Client: Which part of the target does this nanobody cover?

Consultant: It covers a patch of strands and adjoining loops, where charged side chains surround a few hydrophobic ones. The target is a Rhodobacterales protein containing a type IV restriction endonuclease Mrr domain. Every structure here is a computed model, and every binding outcome is a prediction rather than a measurement.

Client: I number each chain sequentially, without an antibody numbering scheme.

The target is: MKNVFLARRIVRLIEGAKINVTTEAASHSAIAALLAAQGMDVRSEVRLSAKSRVDLMVETIAIEVKTGHRRADILRQIKRYSEIDEVSEVILATAIAFPKSIKELGGKKLHIASLSRGWL

The starting nanobody, our first baseline, is: DVQLVESGGGLVHPGGSLRLSCAASGRTFSLNKMGWFRQAPGKDREFVAAISLIGRKTYYADSVQGRFTISRDNDKNSVYLQMNSLKPEDTAVYYCAADRILAFSGKAEEYDYWGRGTQVTVSS

The predicted pose of the binder on its target:
Amino acid sequence: MKNVFLARRIVRLIEGAKINVTTEAASHSAIAALLAAQGMDVRSEVRLSAKSRVDLMVETIAIEVKTGHRRADILRQIKRYSEIDEVSEVILATAIAFPKSIKELGGKKLHIASLSRGWL
Amino acid sequence: DVQLVESGGGLVHPGGSLRLSCAASGRTFSLNKMGWFRQAPGKDREFVAAISLIGRKTYYADSVQGRFTISRDNDKNSVYLQMNSLKPEDTAVYYCAADRILAFSGKAEEYDYWGRGTQVTVSS
């Protein structure tokens, strides 16, 4: 129960907020503060493996923040997170338009959270 | 930078139970997994159990599955090993181990931090 609803709640919180997108570091910090204010145990800069580090984790949900990269580069990076057994779901928080039809990555759920919605 | 201190070892009869504790101190915010290894005289250290400090996923060696339970406090600074149905072959020094990488490993060389160990003896 908890992780599937938790990931959806995180997406709603991110999309409903005016997140500072000046830099990826600013977006990362704003999201971490937003989620911590909701009582979530937010971990930053989590080393997943010798070669992978993710921006944020809440429970087993990996959250990556991207503001200005190509879609293919982003998808390649977050696919590596889905390959880690301790990661159950992936959230991509991004200002880049992604098809909502992409719902899975490496056999795990992928959620897209728009960073631009809260500003419009 | 990180210190690990085990406690709870001792002498117990076969079929008995013990609860080991490991307290982590220092720069613990960077730790992402913790576990237990054991070493019997004349043998290499062998994996016993591990827990992810994010999401609490647990892992066990086949020899202890169903008898041992690894757990942790909500604050993530301590882990425990509940050992039930103890057998003479469980006799060993039990070491707490920790690492900064989240992904599970059963290999001792992939853990950067170690306690000094606590003796567990299962004997009639």

How does a design with L31I and I54T stack up against that baseline?

Consultant: It is predicted to fall far behind. The binder's Leu31, in CDR1, makes no lasting contact, while its Ile54, in CDR2, rests against the target's Arg43, Val46 and Met57. The mutant cannot be placed reliably on the target. Smaller, polar threonine might give up hydrophobic contact, but neither mutation can be blamed individually.

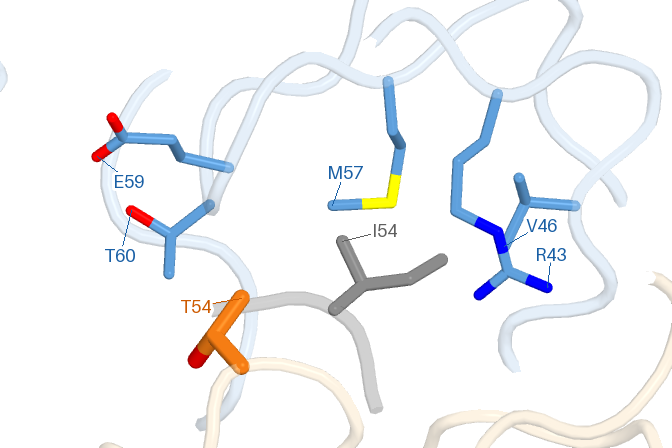
Close-up of I54T near the target's Arg43, Val46 and Met57, with the old side chain gray, the new one orange and target residues blue. Only one of the repeated predictions is pictured each time, with dashes for its possible hydrogen bonds; some don't hold up in repeat predictions, and the text doesn't count them.

Client: Do S52A and R100E favor or disfavor binding?

Consultant: They favor predicted binding, and this design becomes the baseline. In CDR3, the binder's Arg100 sat near the target's Arg47, positive against positive; Glu100 forms a salt bridge there instead. The binder's Ala103 also gains contact with the target's Ile84. Its CDR2 residue 52 only grazes the target's Glu86, as serine or alanine. Turning repulsion into attraction is the likeliest explanation, although the mutations came together.

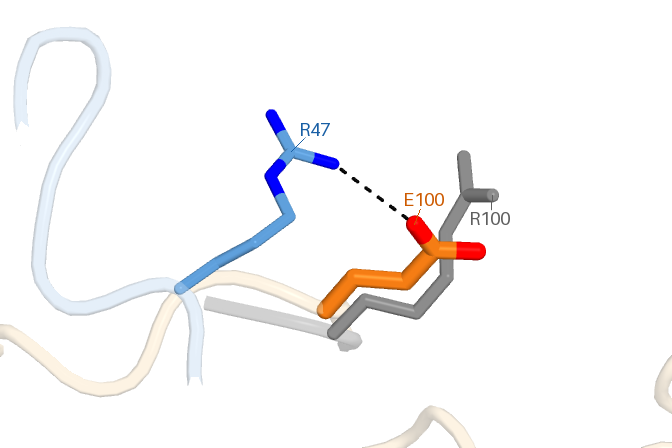
Close-up of R100E with the target's Arg47.

Client: Would a design with N32S, A103E and D112A be preferred over the baseline?

Consultant: No, neither is predicted to bind better, so the baseline stays. In CDR3, Glu103 keeps alanine's backbone hydrogen bond with the target's Leu48 and its contact with Ile84, while binder position 112 makes no steady contact either way. In CDR1, Ser32 touches the target only lightly, as asparagine did. The binder's Phe29 and Leu31 gain backbone hydrogen bonds to the target's Arg43, without evident net benefit.

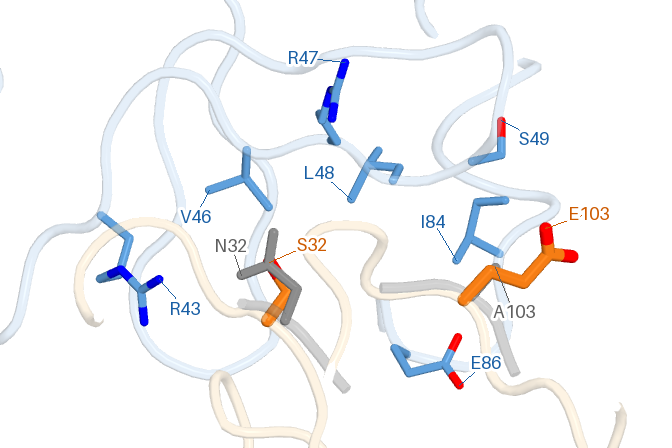
Close-up of A103E and N32S with the target's Arg43, Arg47, Leu48 and Ile84.

Client: Should E100Q and A103I go into affinity maturation?

Consultant: No, they seem to undermine predicted binding severely. The binder's Gln100 still hydrogen-bonds to the target's Arg47, but a neutral amide cannot form a salt bridge. Its Ile103 keeps the backbone bond and adds packing against the target's Leu48 and Ser49, and its Asn32 gains a hydrogen bond to the target's Arg43. Those additions may not repay the lost charge pair, or isoleucine may fit poorly.

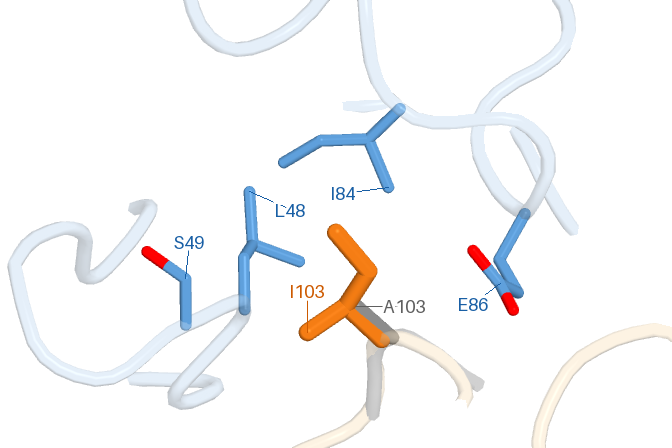
Close-up of A103I with the target's Leu48, Ser49 and Ile84.

Client: Where does pairing I54T with F104D leave us?

Consultant: Far behind the baseline, by prediction. The binder's Thr54 retains contact with the target's Met57 and bonds to the backbone of Glu59, but loses Arg43 and Val46. In CDR3, Phe104 made a backbone hydrogen bond to the target's Glu86, which Asp104 hardly reaches. Aspartate is plausibly unwelcome beside the target's acidic Asp85 and Glu86. New hydrogen bonds from binder residues 31, 32 and 57 do not rescue the design.

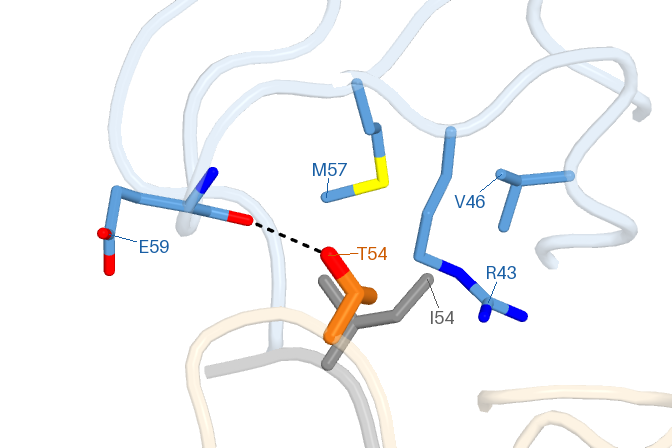
Close-up of I54T with the target's Arg43, Val46, Met57 and Glu59.

Client: Do A52G and L102R help or hurt?

Consultant: They hurt predicted binding greatly. The binder's Leu102, in CDR3, nestles against the target's Leu48, Met57 and Glu86 while pairing backbones with Arg47. Its Ala52 is marginal to the interface. The mutant has no dependable binding position, but I suspect a long, charged arginine suits that largely hydrophobic spot poorly. Glycine could also loosen CDR2.

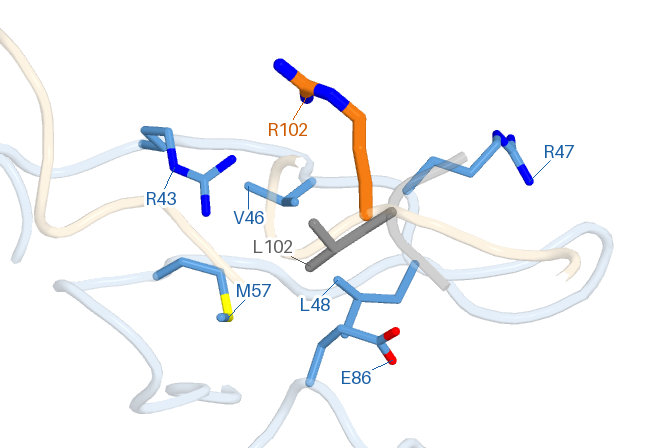
Close-up of L102R with the target's Arg47, Leu48, Met57 and Glu86.

Client: Would you choose E100W with F104K over the baseline?

Consultant: No, the baseline is expected to bind far better. The binder's Trp100 lies against the target's Arg47, replacing the salt bridge with packing. Its Lys104 keeps the backbone bond to the target's Glu86 and adds a salt bridge with Asp85. The new charge pair apparently cannot make up for losing the old one, the phenylalanine ring, or both.

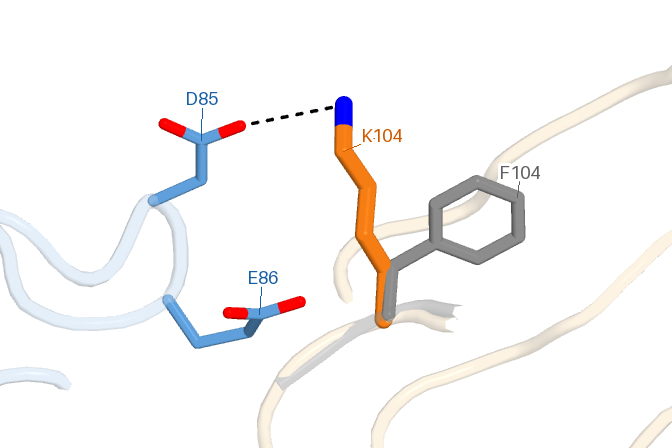
Close-up of F104K with the target's Asp85 and Glu86.

Client: Do G55E, L102Q and F104L belong in the maturation round?

Consultant: No, modeled binding suffers badly, and no trustworthy complex emerges. In the baseline, CDR2's Gly55 skims the target's Thr60, and the binder's Leu102 and Phe104 hold CDR3 against the target. Glutamine would put a polar group against the target's Leu48 and Met57, and Glu55 would bring negative charge near the target's Glu59. Either could matter, as could losing the aromatic ring.

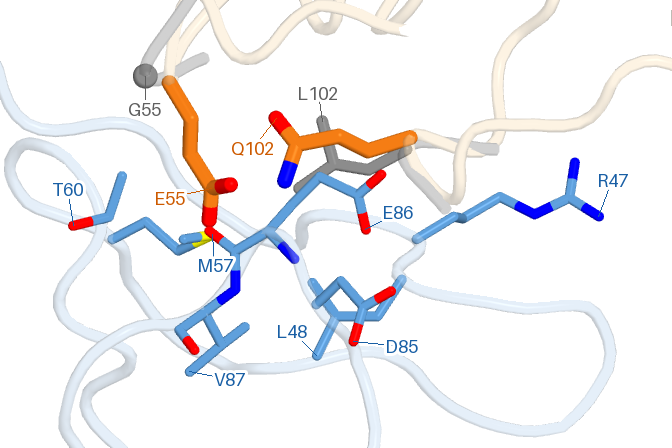
Close-up of L102Q and G55E, laid onto the baseline's pose, with the target's Leu48, Met57 and Thr60.

Client: How does N32F with G55K compare?

Consultant: It ranks far behind in predicted binding. The binder's Asn32 lightly touches the target's Val46 and Arg47, and its Gly55 brushes Thr60. Both replacements are much larger and might crowd the interface, but the mutant's placement is too uncertain to tell.

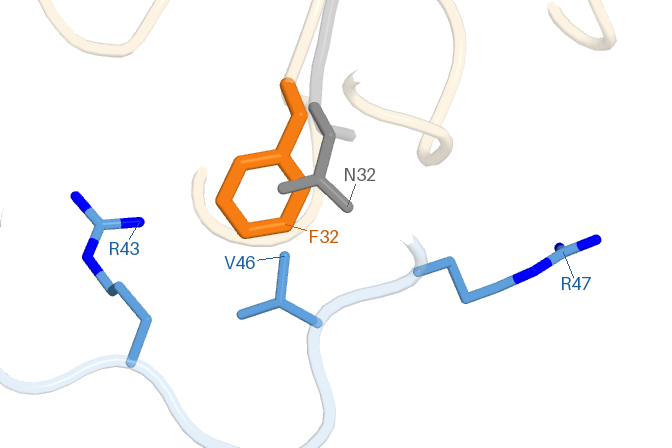
Close-up of N32F with the target's Arg43, Val46 and Arg47.

Client: What effect do I54T and R56G have together?

Consultant: They favor predicted binding, and both join the baseline. The binder's Thr54 gives up the target's Val46 but keeps Arg43 and Met57, adding a hydrogen bond to the backbone of Glu59. Binder residues 31 and 32 now hydrogen-bond to the target's Arg43, and the binder's Leu102 picks up Val46, although its Ala103 loses Ile84.

Position 56, in CDR2, makes no steady contact before or after, so glycine may help by letting the loop settle differently. The earlier losses with I54T evidently depended on the accompanying mutations or the surrounding sequence.

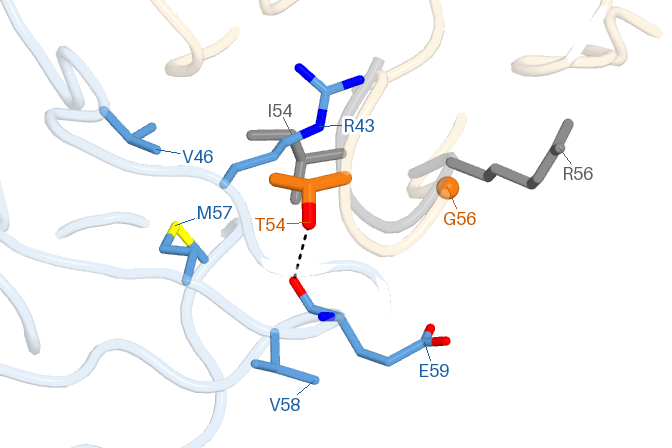
Close-up of I54T and R56G with the target's Arg43, Met57 and Glu59.

Client: Would F29R, L31I and D112A be preferred over this baseline?

Consultant: Yes, the design is predicted to bind better, and all three carry forward. In CDR1, Arg29 only grazes the target's Arg43, as phenylalanine did, and Ile31 preserves leucine's backbone bond to it. The binder's position 112 still makes no lasting contact. These unchanged contacts do not explain the gain. Notably, both mutations from the first design now sit in an improved one.

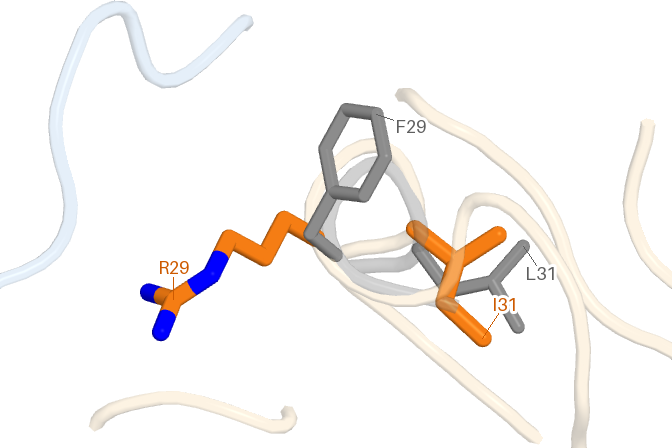
Close-up of L31I and F29R, with no target residue near enough to be drawn.

Client: Should maturation include G55D, I101H and A103R?

Consultant: No, they appear to weaken predicted binding sharply, leaving no credible docked arrangement. In the baseline, the binder's Gly55 now pairs backbones with the target's Glu59. In CDR3, Ile101 lies against the target's Arg47 and Ser49, and Ala103 pairs backbones with Leu48. Aspartate could strain a glycine-friendly turn, histidine changes the packing shape, and arginine adds bulk and charge; their effects cannot be separated.

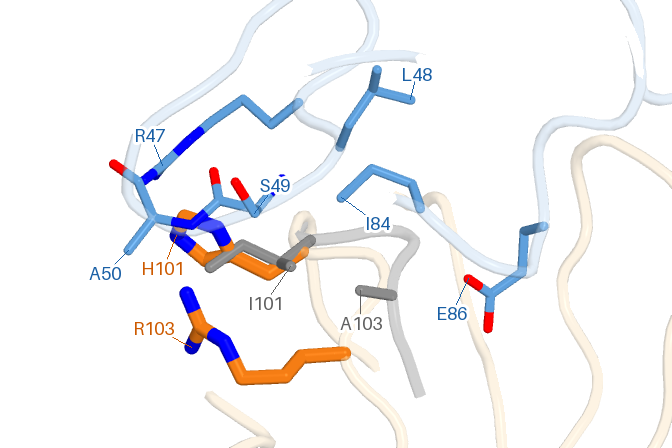
Close-up of I101H and A103R, laid onto the baseline's pose, with the target's Arg47, Leu48 and Ser49.

Client: How do L53A and L102I stack up?

Consultant: Far behind the baseline in the predictions. The binder's Ile102 keeps most of leucine's contacts but loses the target's Val46, and its Gly55 loses the bond with the target's Glu59. Its CDR2 residue 53 stays marginal. The binder's Arg29 gains a salt bridge with the target's Asp41 and a bond to the backbone of Val42, but approaches the like-charged Arg43. Isoleucine's earlier branching may spoil the fit, or Leu53 may have supported its loop.

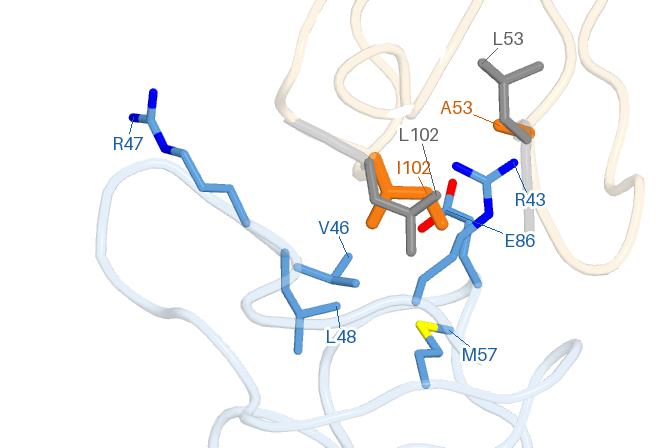
Close-up of L102I and L53A with the target's Arg43, Val46, Leu48 and Met57.

Client: Are T54Y, Y59F and A103D favorable or unfavorable?

Consultant: Strongly unfavorable for predicted binding, with no reliable placement. The binder's Tyr59, in CDR2, hydrogen-bonds to the target's Glu86, and phenylalanine lacks the hydroxyl for that. Tyr54 may be too bulky for threonine's place against the target's Arg43 and Met57. Asp103 sits where the binder pairs backbones with the target's Leu48, but glutamate was tolerated there, so charge alone is a weak explanation.

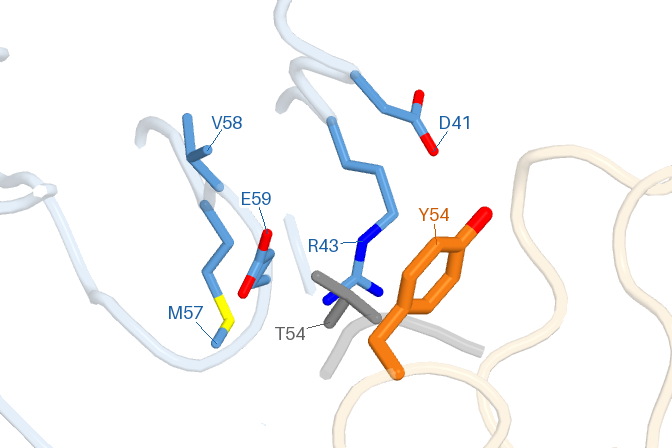
Close-up of T54Y with the target's Arg43, Met57 and Glu59.

Client: Would G55N, I101S and A103R be preferable to the baseline?

Consultant: No, the baseline is predicted to bind far better, and the mutant's position is unresolved. Serine would offer less surface than the binder's Ile101 against the target's Arg47 and Ser49. Asn55 and Arg103 alter binder residues that pair backbones with the target's Glu59 and Leu48. Even neutral asparagine might crowd glycine's place, though no mutation is isolated.

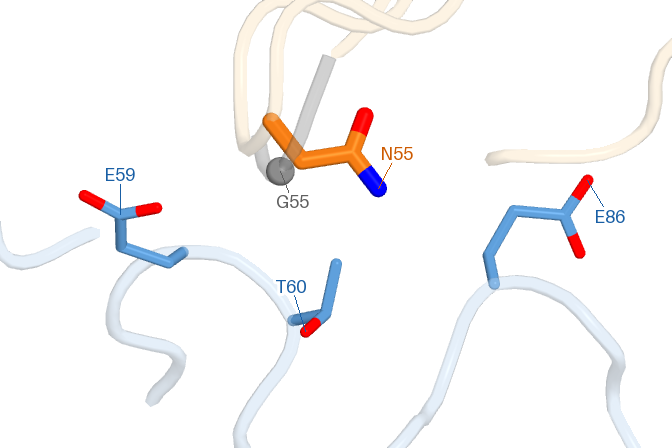
Close-up of G55N with the target's Glu59, Thr60 and Glu86.

Client: Which design is best overall?

Consultant: The one carrying F29R, L31I, S52A, I54T, R56G, R100E and D112A. Its modeled interface is confident, and it is predicted to bind far better than the start.

Its sequence is: DVQLVESGGGLVHPGGSLRLSCAASGRTRSINKMGWFRQAPGKDREFVAAIALTGGKTYYADSVQGRFTISRDNDKNSVYLQMNSLKPEDTAVYYCAADEILAFSGKAEEYAYWGRGTQVTVSS

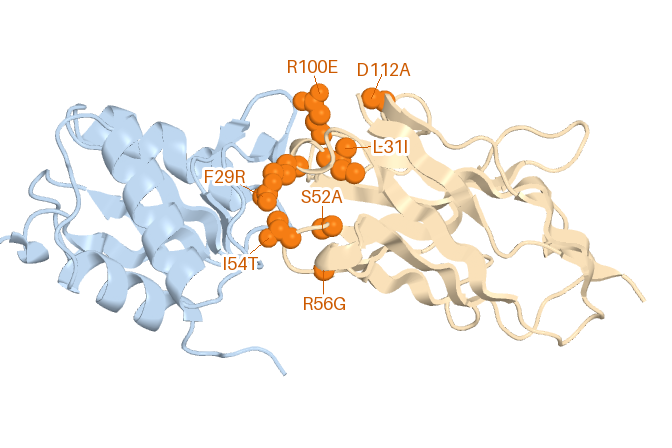
The whole final complex, with the target pale blue, the binder pale orange and side chains that differ from the start as orange spheres.

Client: So what does this target want from a binder?

Consultant: The predictions favor a CDR3 that pairs backbones with the target's Arg47 and Leu48. On the binder, they favor Glu100 to complement the target's Arg47, hydrophobic Ile101 alongside, and Leu102 against the target's Val46, Leu48 and Met57. Binder positions 103 and 104 hydrogen-bond through their backbones, with alanine and phenylalanine the safest choices.

In CDR2, they favor compact Thr54, paired with Gly56, and Gly55 for bonding to the target's Glu59 backbone, plus Tyr59's hydroxyl for the target's Glu86. In CDR1, Ile31's backbone and polar Asn32 engage the target's Arg43.

Since mutations always came in groups, the cautions are inferences. The predictions argue against dropping the binder's negative charge at 100, replacing Leu102 even with isoleucine, putting a side chain at 55, adding bulk at 32 or 54, or giving up Ile101 or Phe104.